An exposed loop tyrosine, ringed by binder side chains, marked the site on the target, a DUF2690 domain-containing protein from Streptomyces. The binder was a 71-residue minibinder. All structures and binding effects described here came from computation rather than experiment.

Target sequence: MHWRSRSTCVRPGALKESFVIVRRSVLSSVGTAVLTSALLLTPALSAEAAAPTACKGSSCTGKNPQREGCGSGAEVIDRVDPAGGGPRVELRNSARCSSAWARIQKANESWRFRIEIRGGKSYLANASPSYPAYTQMVGSSNAYRACVEQYDGRGGSWSCTGWH

Starting binder: MEPQFVMEVEKKLKGNRTVYGILLEYEGKYFYILDFKYGDVTSPTPAKELTDAKNEKEAEKAVIEIVKKLQ

Here is the predicted structure of the unmutated complex.
């Protein structure tokens, strides 16, 4: 394969465009067909086809619980307090979505928390002093738990809920 | 009350990486997270407030512009 620089001389100030995909909440879609939402096309943005359906089970893994509408009606099924004190983490479960995630009390960003599947994927997030933060979801078919630590550049001091 | 999910912006980066810009709203303020993915590994940044955004539309535009500039 050749990358020929047979370029046509110098170009005046070329703009470099990037391709991005934009996704919005399935609950915040307009009440008409997806077609209406998709018409917010601008030449500077690549509109991505809407994906308005809520996930269930393993299809929720890695997805945002608010974007998928799973947060409504979710229950707190376990809690963990970090060793030595700090923000509490809640393990939340959505029966609607058959999914789980972690949510943390407001705290500085040095606090990290995660949701994990035994022997599988985990999703990490930082606390926020401004709002109670939350992780992406895991499908709830395999054993899962929530964990918290204060990260000091080394890690490894996780406090976790039991497996569920 | 929990932060509301507003929008996610996805961009493929060099080196087989992907970034997700996630826009959240909480109590009338807007925040964004950048979550970098390489293979199965994700690395989110702490959230930053979009202090100059006066409304959701401005916040969305700001996050899109931030993500577009990443390499």
């Amino acid at each position: 394969m050749h990358w020929r620089s047979r370029s046509t001389c110098v170009r005046p100030g070329a703009l470099k465009e990037s391709f991005v995909i934009v996704r919005r909440s399935v609950l915040s879609s307009v009440g008409t067909a997806v077609l209406t939402s998709a018409l917010l096309l601008t030449p500077a943005l690549s509109a991505e086809a809407a994906a308005p359906t809520a996930c269930k089970g393993s299809s929720c893994t890695g997805k945002n619980p608010q974007r998928e509408g799973c947060g409504s009606g979710a229950e707190v099924i376990d809690r963990v307090d970090p060793a030595g004190g700090g923000p509490r983490v809640e393990l939340r479960n959505s029966a609607r979505c058959s999914s789980a995630w972690a949510r943390i009390q407001k705290a500085n960003e040095s606090w990290r928390f995660r949701i994990e599947i035994r022997g599988g994927k985990s999703y990490l997030a930082n606390a926020s002093p401004s709002y109670p933060a939350y992780t992406q979801m895991v499908g709830s078919s395999n054993a899962y738990r929530a964990c918290v630590e204060q990260y000091d550049g080394r890690g490894g001091s996780w406090s976790c809920t039991g497996w569920h | 009350m929990e932060p509301q999910f507003v929008m996610e912006v996805e961009k493929k980066l060099k080196g087989n990486r992907t970034v997700y810009g996630i826009l959240l709203e909480y109590e009338g303020k807007y925040f964004y997270i950048l979550d970098f993915k390489y293979g199965d590994v994700t690395s989110p940044t702490p959230a930053k407030e979009l202090t100059d955004a006066k409304n959701e539309k401005e916040a969305e535009k700001a996050v899109i512009e931030i993500v577009k500039k990443l390499q």

That tyrosine, target Y131, met binder P3, L24, Y26, F31 and A47. The binder's first strand paired with the target strand around I21 and R23, and binder E2 reached target R92 and R103.

Step 1 made Q4Y in the first strand, where Q4 had no lasting contact with the target. The variant was dropped, as it was predicted to bind worse than the start. It could not be placed reliably on the target, and the contacts did not explain why.

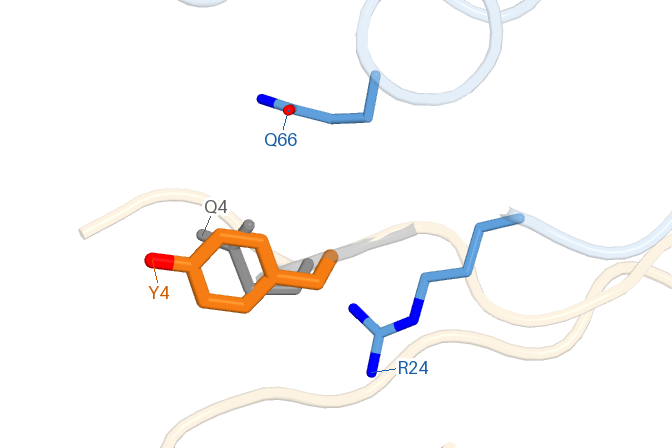
Q4Y near target R24 and Q66, with the old side chain gray, the new one orange and target residues blue. Dashes in these pictures mark polar contacts in a single prediction; the description keeps to bonds found in a majority of the models.

Step 2 made V9I in the same strand, where V9 lay against target V20 and V22. Predicted binding improved, and this became the running best. I9 rested on target F19 and I21, while binder V6 gained a backbone hydrogen bond to target R24 and binder E8 lost its bonds to target R23. The larger side chain may have favored a different alignment of the paired strands.

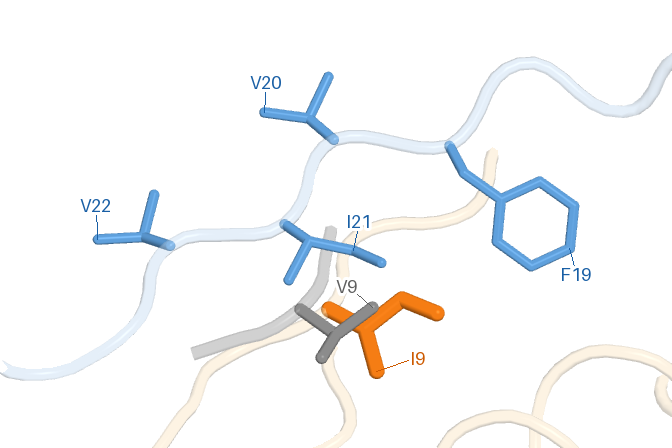
V9I with target F19, V20, I21 and V22.

Step 3 made E2Q/K68I. Loop residue E2 had formed salt bridges with target R92 and R103 and a hydrogen bond with Q66; helix residue K68 had touched target F19. The pair was classed as strongly reducing predicted affinity, and no dependable binding mode emerged. Neutralizing an acid between arginines was a plausible cause, although neither mutation was tested alone.

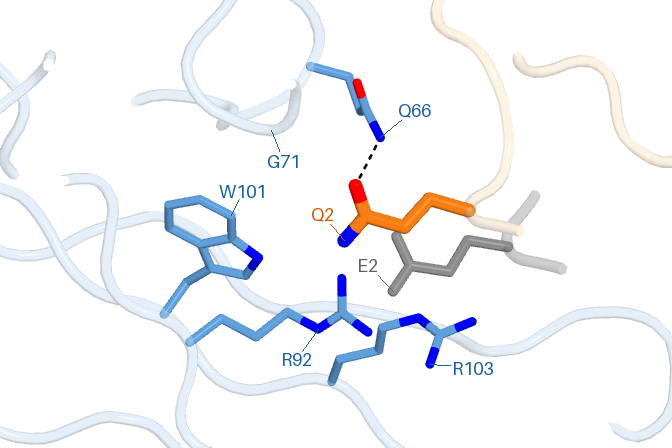
E2Q with target Q66, R92 and R103.

Step 4 made Y26D in the second strand, replacing a ring that lay against target S130, Y131 and P132. The variant was discarded, with far weaker modelled binding. Its position on the target was uncertain, probably because a short, charged aspartate could not cover the tyrosine and proline as an aromatic ring had.

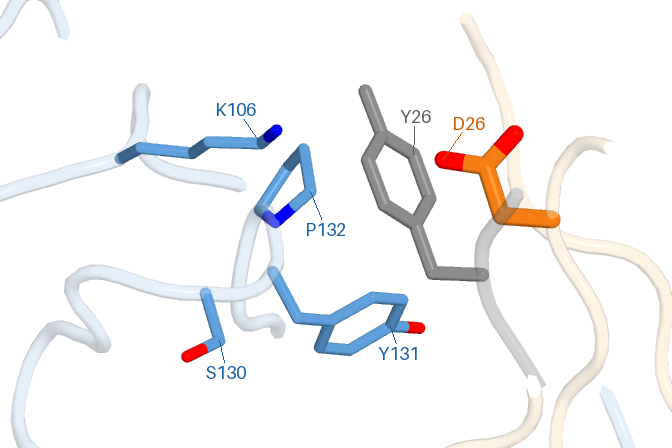
Y26D with target K106, S130, Y131 and P132.

Step 5 made K11Y/E25D at strand positions that had only grazed the target, the former at S18 and F19 and the latter at R24. Predicted binding worsened sharply. Y11 met target F19 and D25 formed a salt bridge with target R24, but binder P3 lost its backbone hydrogen bond to target Y134. Such distant losses may have outweighed the local gains.

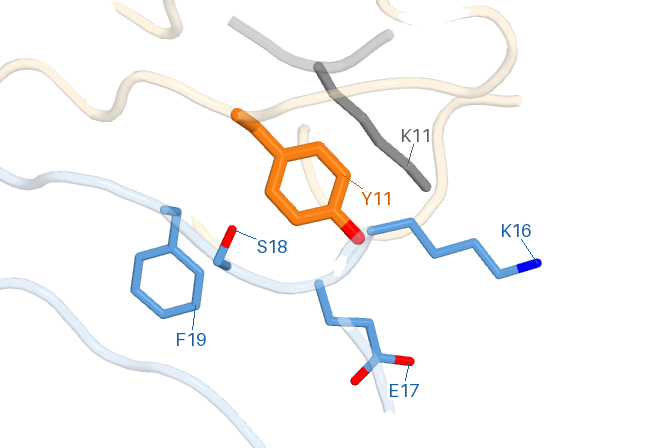
K11Y with target K16, E17, S18 and F19.

Step 6 made E56P/E60F in the helix, where the glutamates had formed salt bridges with target R24 and R23, respectively. This mutant was computed to lower affinity greatly and had no reliable placement. Both charge pairs were removed, and proline may also have distorted the helix.

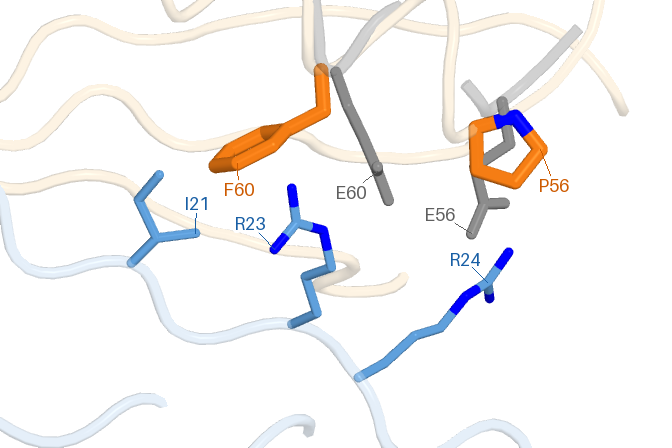
E56P/E60F laid onto the earlier design's pose, with target I21, R23 and R24.

Step 7 made E2W, replacing the glutamate that engaged target Q66, R92 and R103. The variant was set aside, as it was expected to bind far worse. W2 lay against target Q66, W101, R103 and Y134, which suggested that broad packing could not substitute for a negative charge here.

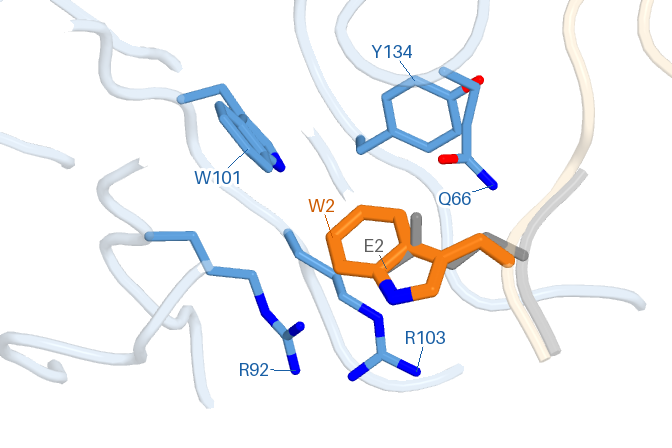
E2W with target Q66, R92, W101, R103 and Y134.

Step 8 made E8S in the first strand, where E8 had a backbone hydrogen bond to target V22 and a salt bridge with R67. Predicted binding improved greatly, and the mutation was carried forward. S8 kept the backbone bond and hydrogen-bonded to target R67, while binder Y20 and I22 gained contact with target R67 and N64, respectively. The smaller side chain probably let the sheet settle closer.

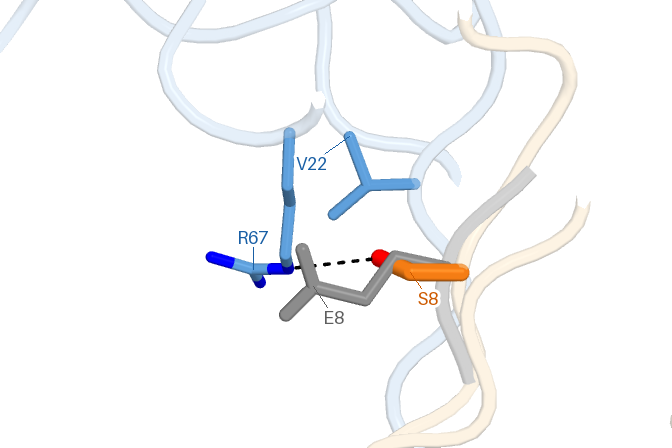
E8S with target V22 and R67, the old binder laid onto the new pose.

Step 9 made E2F/P3V/I22V/E27N. E2 had paired with target R92 and R103, and P3 had rested on target Y131, P132 and Y134. I22 had met target N64 and R67, while E27 only brushed target K106. Computed affinity fell steeply, and no convincing complex formed. Loss of the E2 charge again fitted, but the individual effects could not be separated.

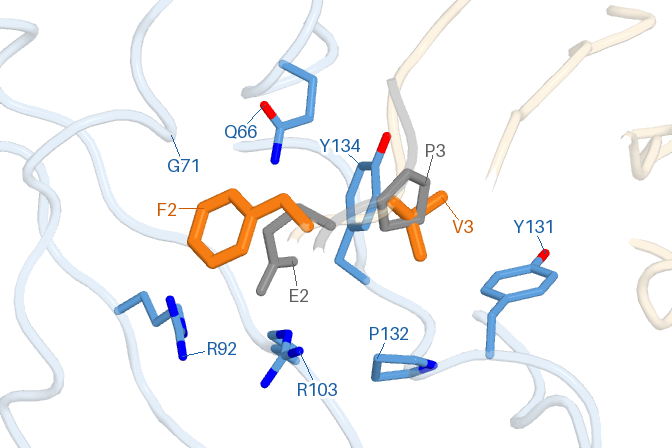
E2F and P3V with target R92, R103, Y131, P132 and Y134.

Step 10 made S8T/E10P. These residues had paired with the backbone of target V22 and V20, respectively, and S8 had also bonded to target R67. The variant was dropped for far weaker predicted binding, with its placement unresolved. Proline lacks the amide hydrogen used in strand pairing, a likely cause, though threonine may have contributed.

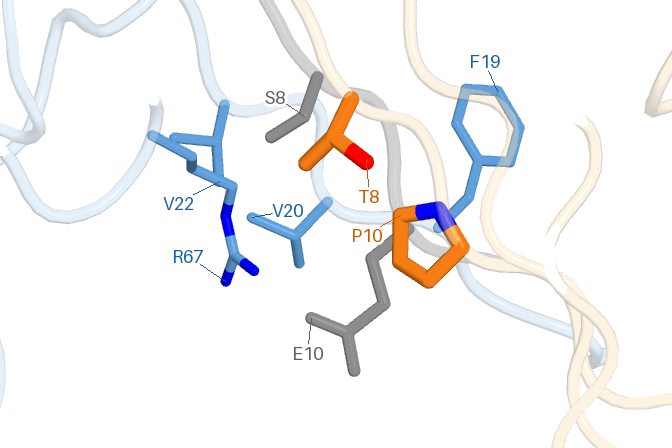
S8T/E10P with target F19, V20, V22 and R67.

Step 11 made P3E/P46Q in the loops. P3 had lain against target Y131, P132 and Y134, whereas P46 had no consistent partner. Modelled binding improved, giving a new running best. E3 formed a salt bridge with target R103, which binder E2 released, and a hydrogen bond with target Q66. Q46 bonded to the backbone of target A127. Either set of polar contacts could have produced the gain.

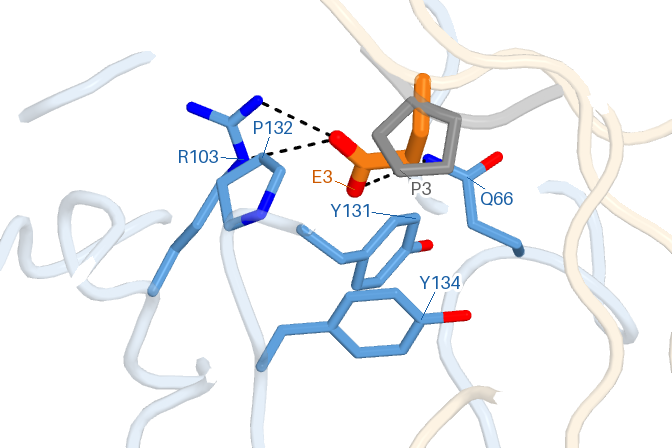
P3E with target Q66, R103, Y131, P132 and Y134.

Step 12 made K11V/Y38D/T42I/K57E. K11 had touched target F19, and T42, in the fourth strand, had met target G62 and Q136; Y38 and K57 had no stable contacts. The combination was predicted to enhance affinity and was retained. V11 met target V20, while I42 covered target G62 and K63 and bonded through its backbone to Q136. D38 and E57 stayed unengaged, and binder V6 switched its pairing from target R24 to S25. Better nonpolar packing or a more negative charge facing this basic site may have helped.

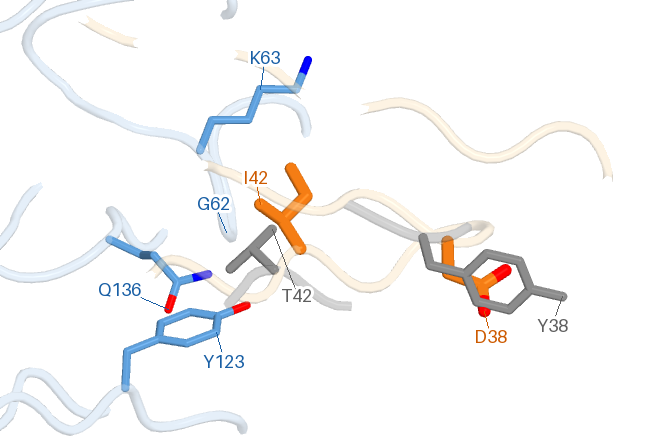
T42I and Y38D with target G62, K63, Y123 and Q136.

Step 13 made E3V, removing the glutamate that engaged target Q66, R103 and Y134. The variant was rejected, with much poorer expected binding. V3 lay against target Y131 and P132, and binder L24 lost contact with target Y131 and Y134. Valine could supply neither the salt bridge nor the side-chain hydrogen bond, which probably explained the decline.

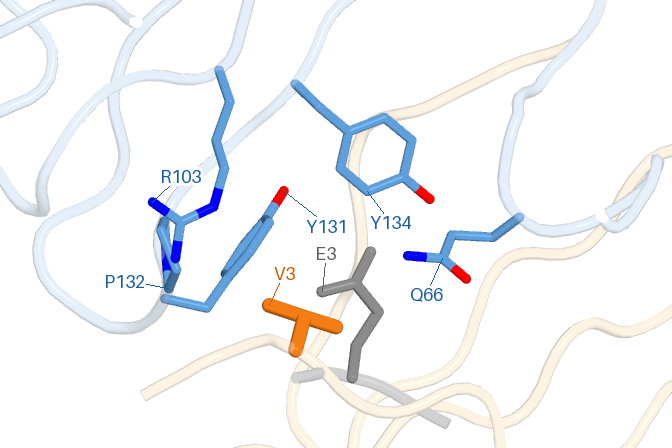
E3V with target Q66, R103, Y131, P132 and Y134.

Step 14 made E10P/D35E. E10 had paired with the backbone of target I21 and formed a salt bridge with R67; D35, in the third strand, had skimmed target N64. Predicted binding worsened greatly. E35 bonded to target N64 and R67, but P10 merely touched target V20. As in step 10, proline probably interrupted the strand pairing.

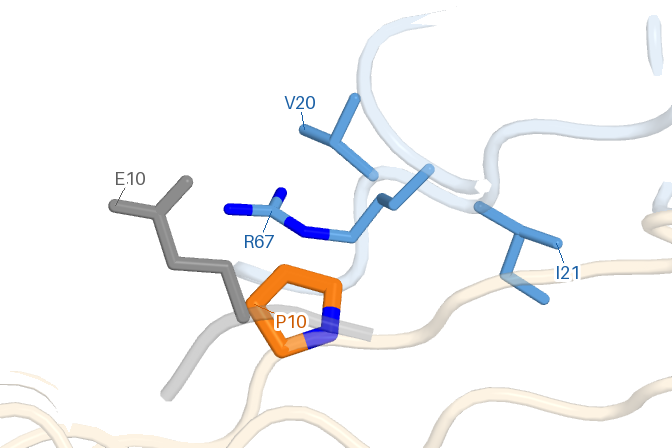
E10P with target V20, I21 and R67.

Step 15 made E2L/E10A. In the running best, E2 again bridged target R92 and R103, and E10 engaged target I21 and R67. The mutant was classed as sharply reducing computed affinity. The binder shifted, leaving L2 against target G71 and A10 paired with the backbone of target V20. The lost salt bridges were the likely cost, though each mutation's share was unknown.

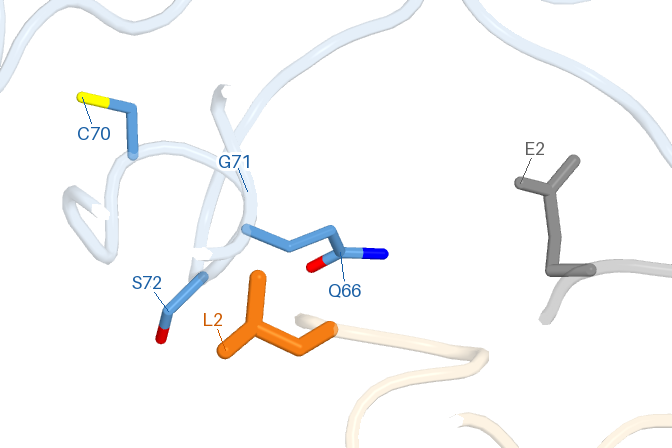
E2L with target Q66, C70, G71 and S72, the old binder laid onto the new pose.

Step 16 made I42S, where I42 had covered target G62 and K63 and made a backbone hydrogen bond to Q136. The variant was dropped, being predicted to bind far worse, and could not be positioned with certainty. Serine was probably too small and polar to cover the surface exposed at the glycine.

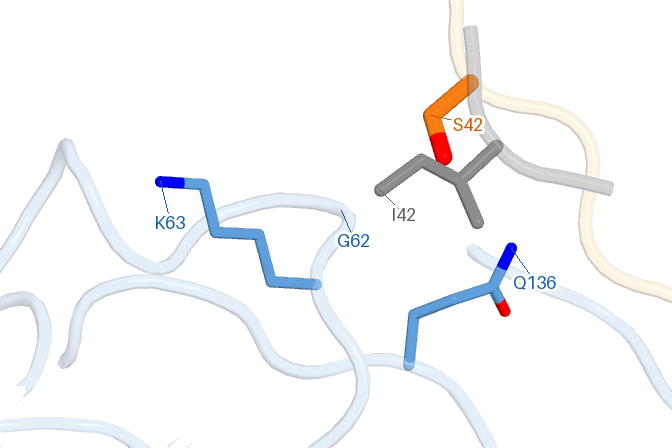
I42S with target G62, K63 and Q136.

Step 17 made the reversion S8E, where S8 had bonded to target R67 and the backbone of R23. Modelled binding worsened. E8 recovered its salt bridge with target R67 but lost the backbone pairing, and binder F5 lost contact with target S25. Together with step 8, this suggested that close fit mattered more than charge here.

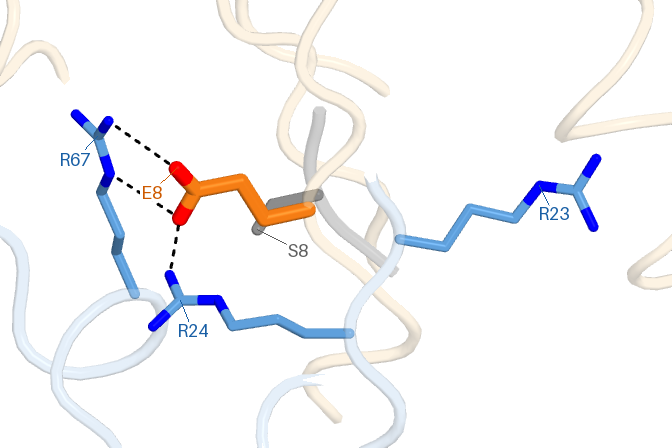
S8E with target R23, R24 and R67.

Step 18 made Y20K in the second strand, where the tyrosine had rested against target R67. The mutation was predicted to reduce affinity greatly. K20 still touched that arginine but brought a positive charge beside it, probably replacing a favorable ring contact with repulsion.

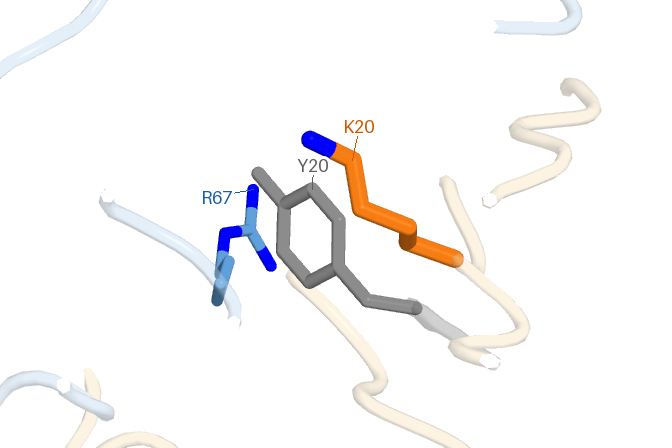
Y20K with target R67.

The best design overall came from step 12. It carried P3E/E8S/V9I/K11V/Y38D/T42I/P46Q/K57E, had a confidently modelled interface and was predicted to bind far better than the start.

Final binder: MEEQFVMSIEVKLKGNRTVYGILLEYEGKYFYILDFKDGDVISPTQAKELTDAKNEEEAEKAVIEIVKKLQ

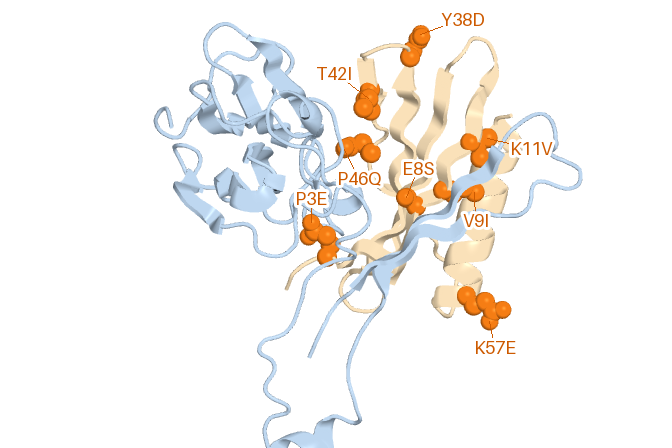
The whole final complex, with the target pale blue, the binder pale orange and side chains that differ from the start as orange spheres.

Taken together, the predictions favored a binder whose first strand paired through positions 6, 8 and 10 with the backbone of target S25, R23 and I21. Along that strand they preferred a small polar serine at position 8 and isoleucine at 9, which joined binder V11 against target V20. They also favored glutamates at binder positions 2 and 3, facing target R92 and R103. The acids at positions 10 and 60, opposite target R67 and R24, fitted the same pattern but were changed only alongside other residues. For packing, the models favored aromatic rings at binder position 20 against target R67 and at position 26 against target Y131 and P132, with a branched nonpolar residue at position 42 over target G62 and K63.

The predictions argued against uncharged replacements for the glutamates at binder positions 2 and 3, proline in the pairing strand, a positive charge beside target R67, and short polar side chains at binder positions 26 and 42. Even at this arginine-rich site, they disfavored glutamate at binder position 8, where a closer fit appeared to be worth more than a salt bridge.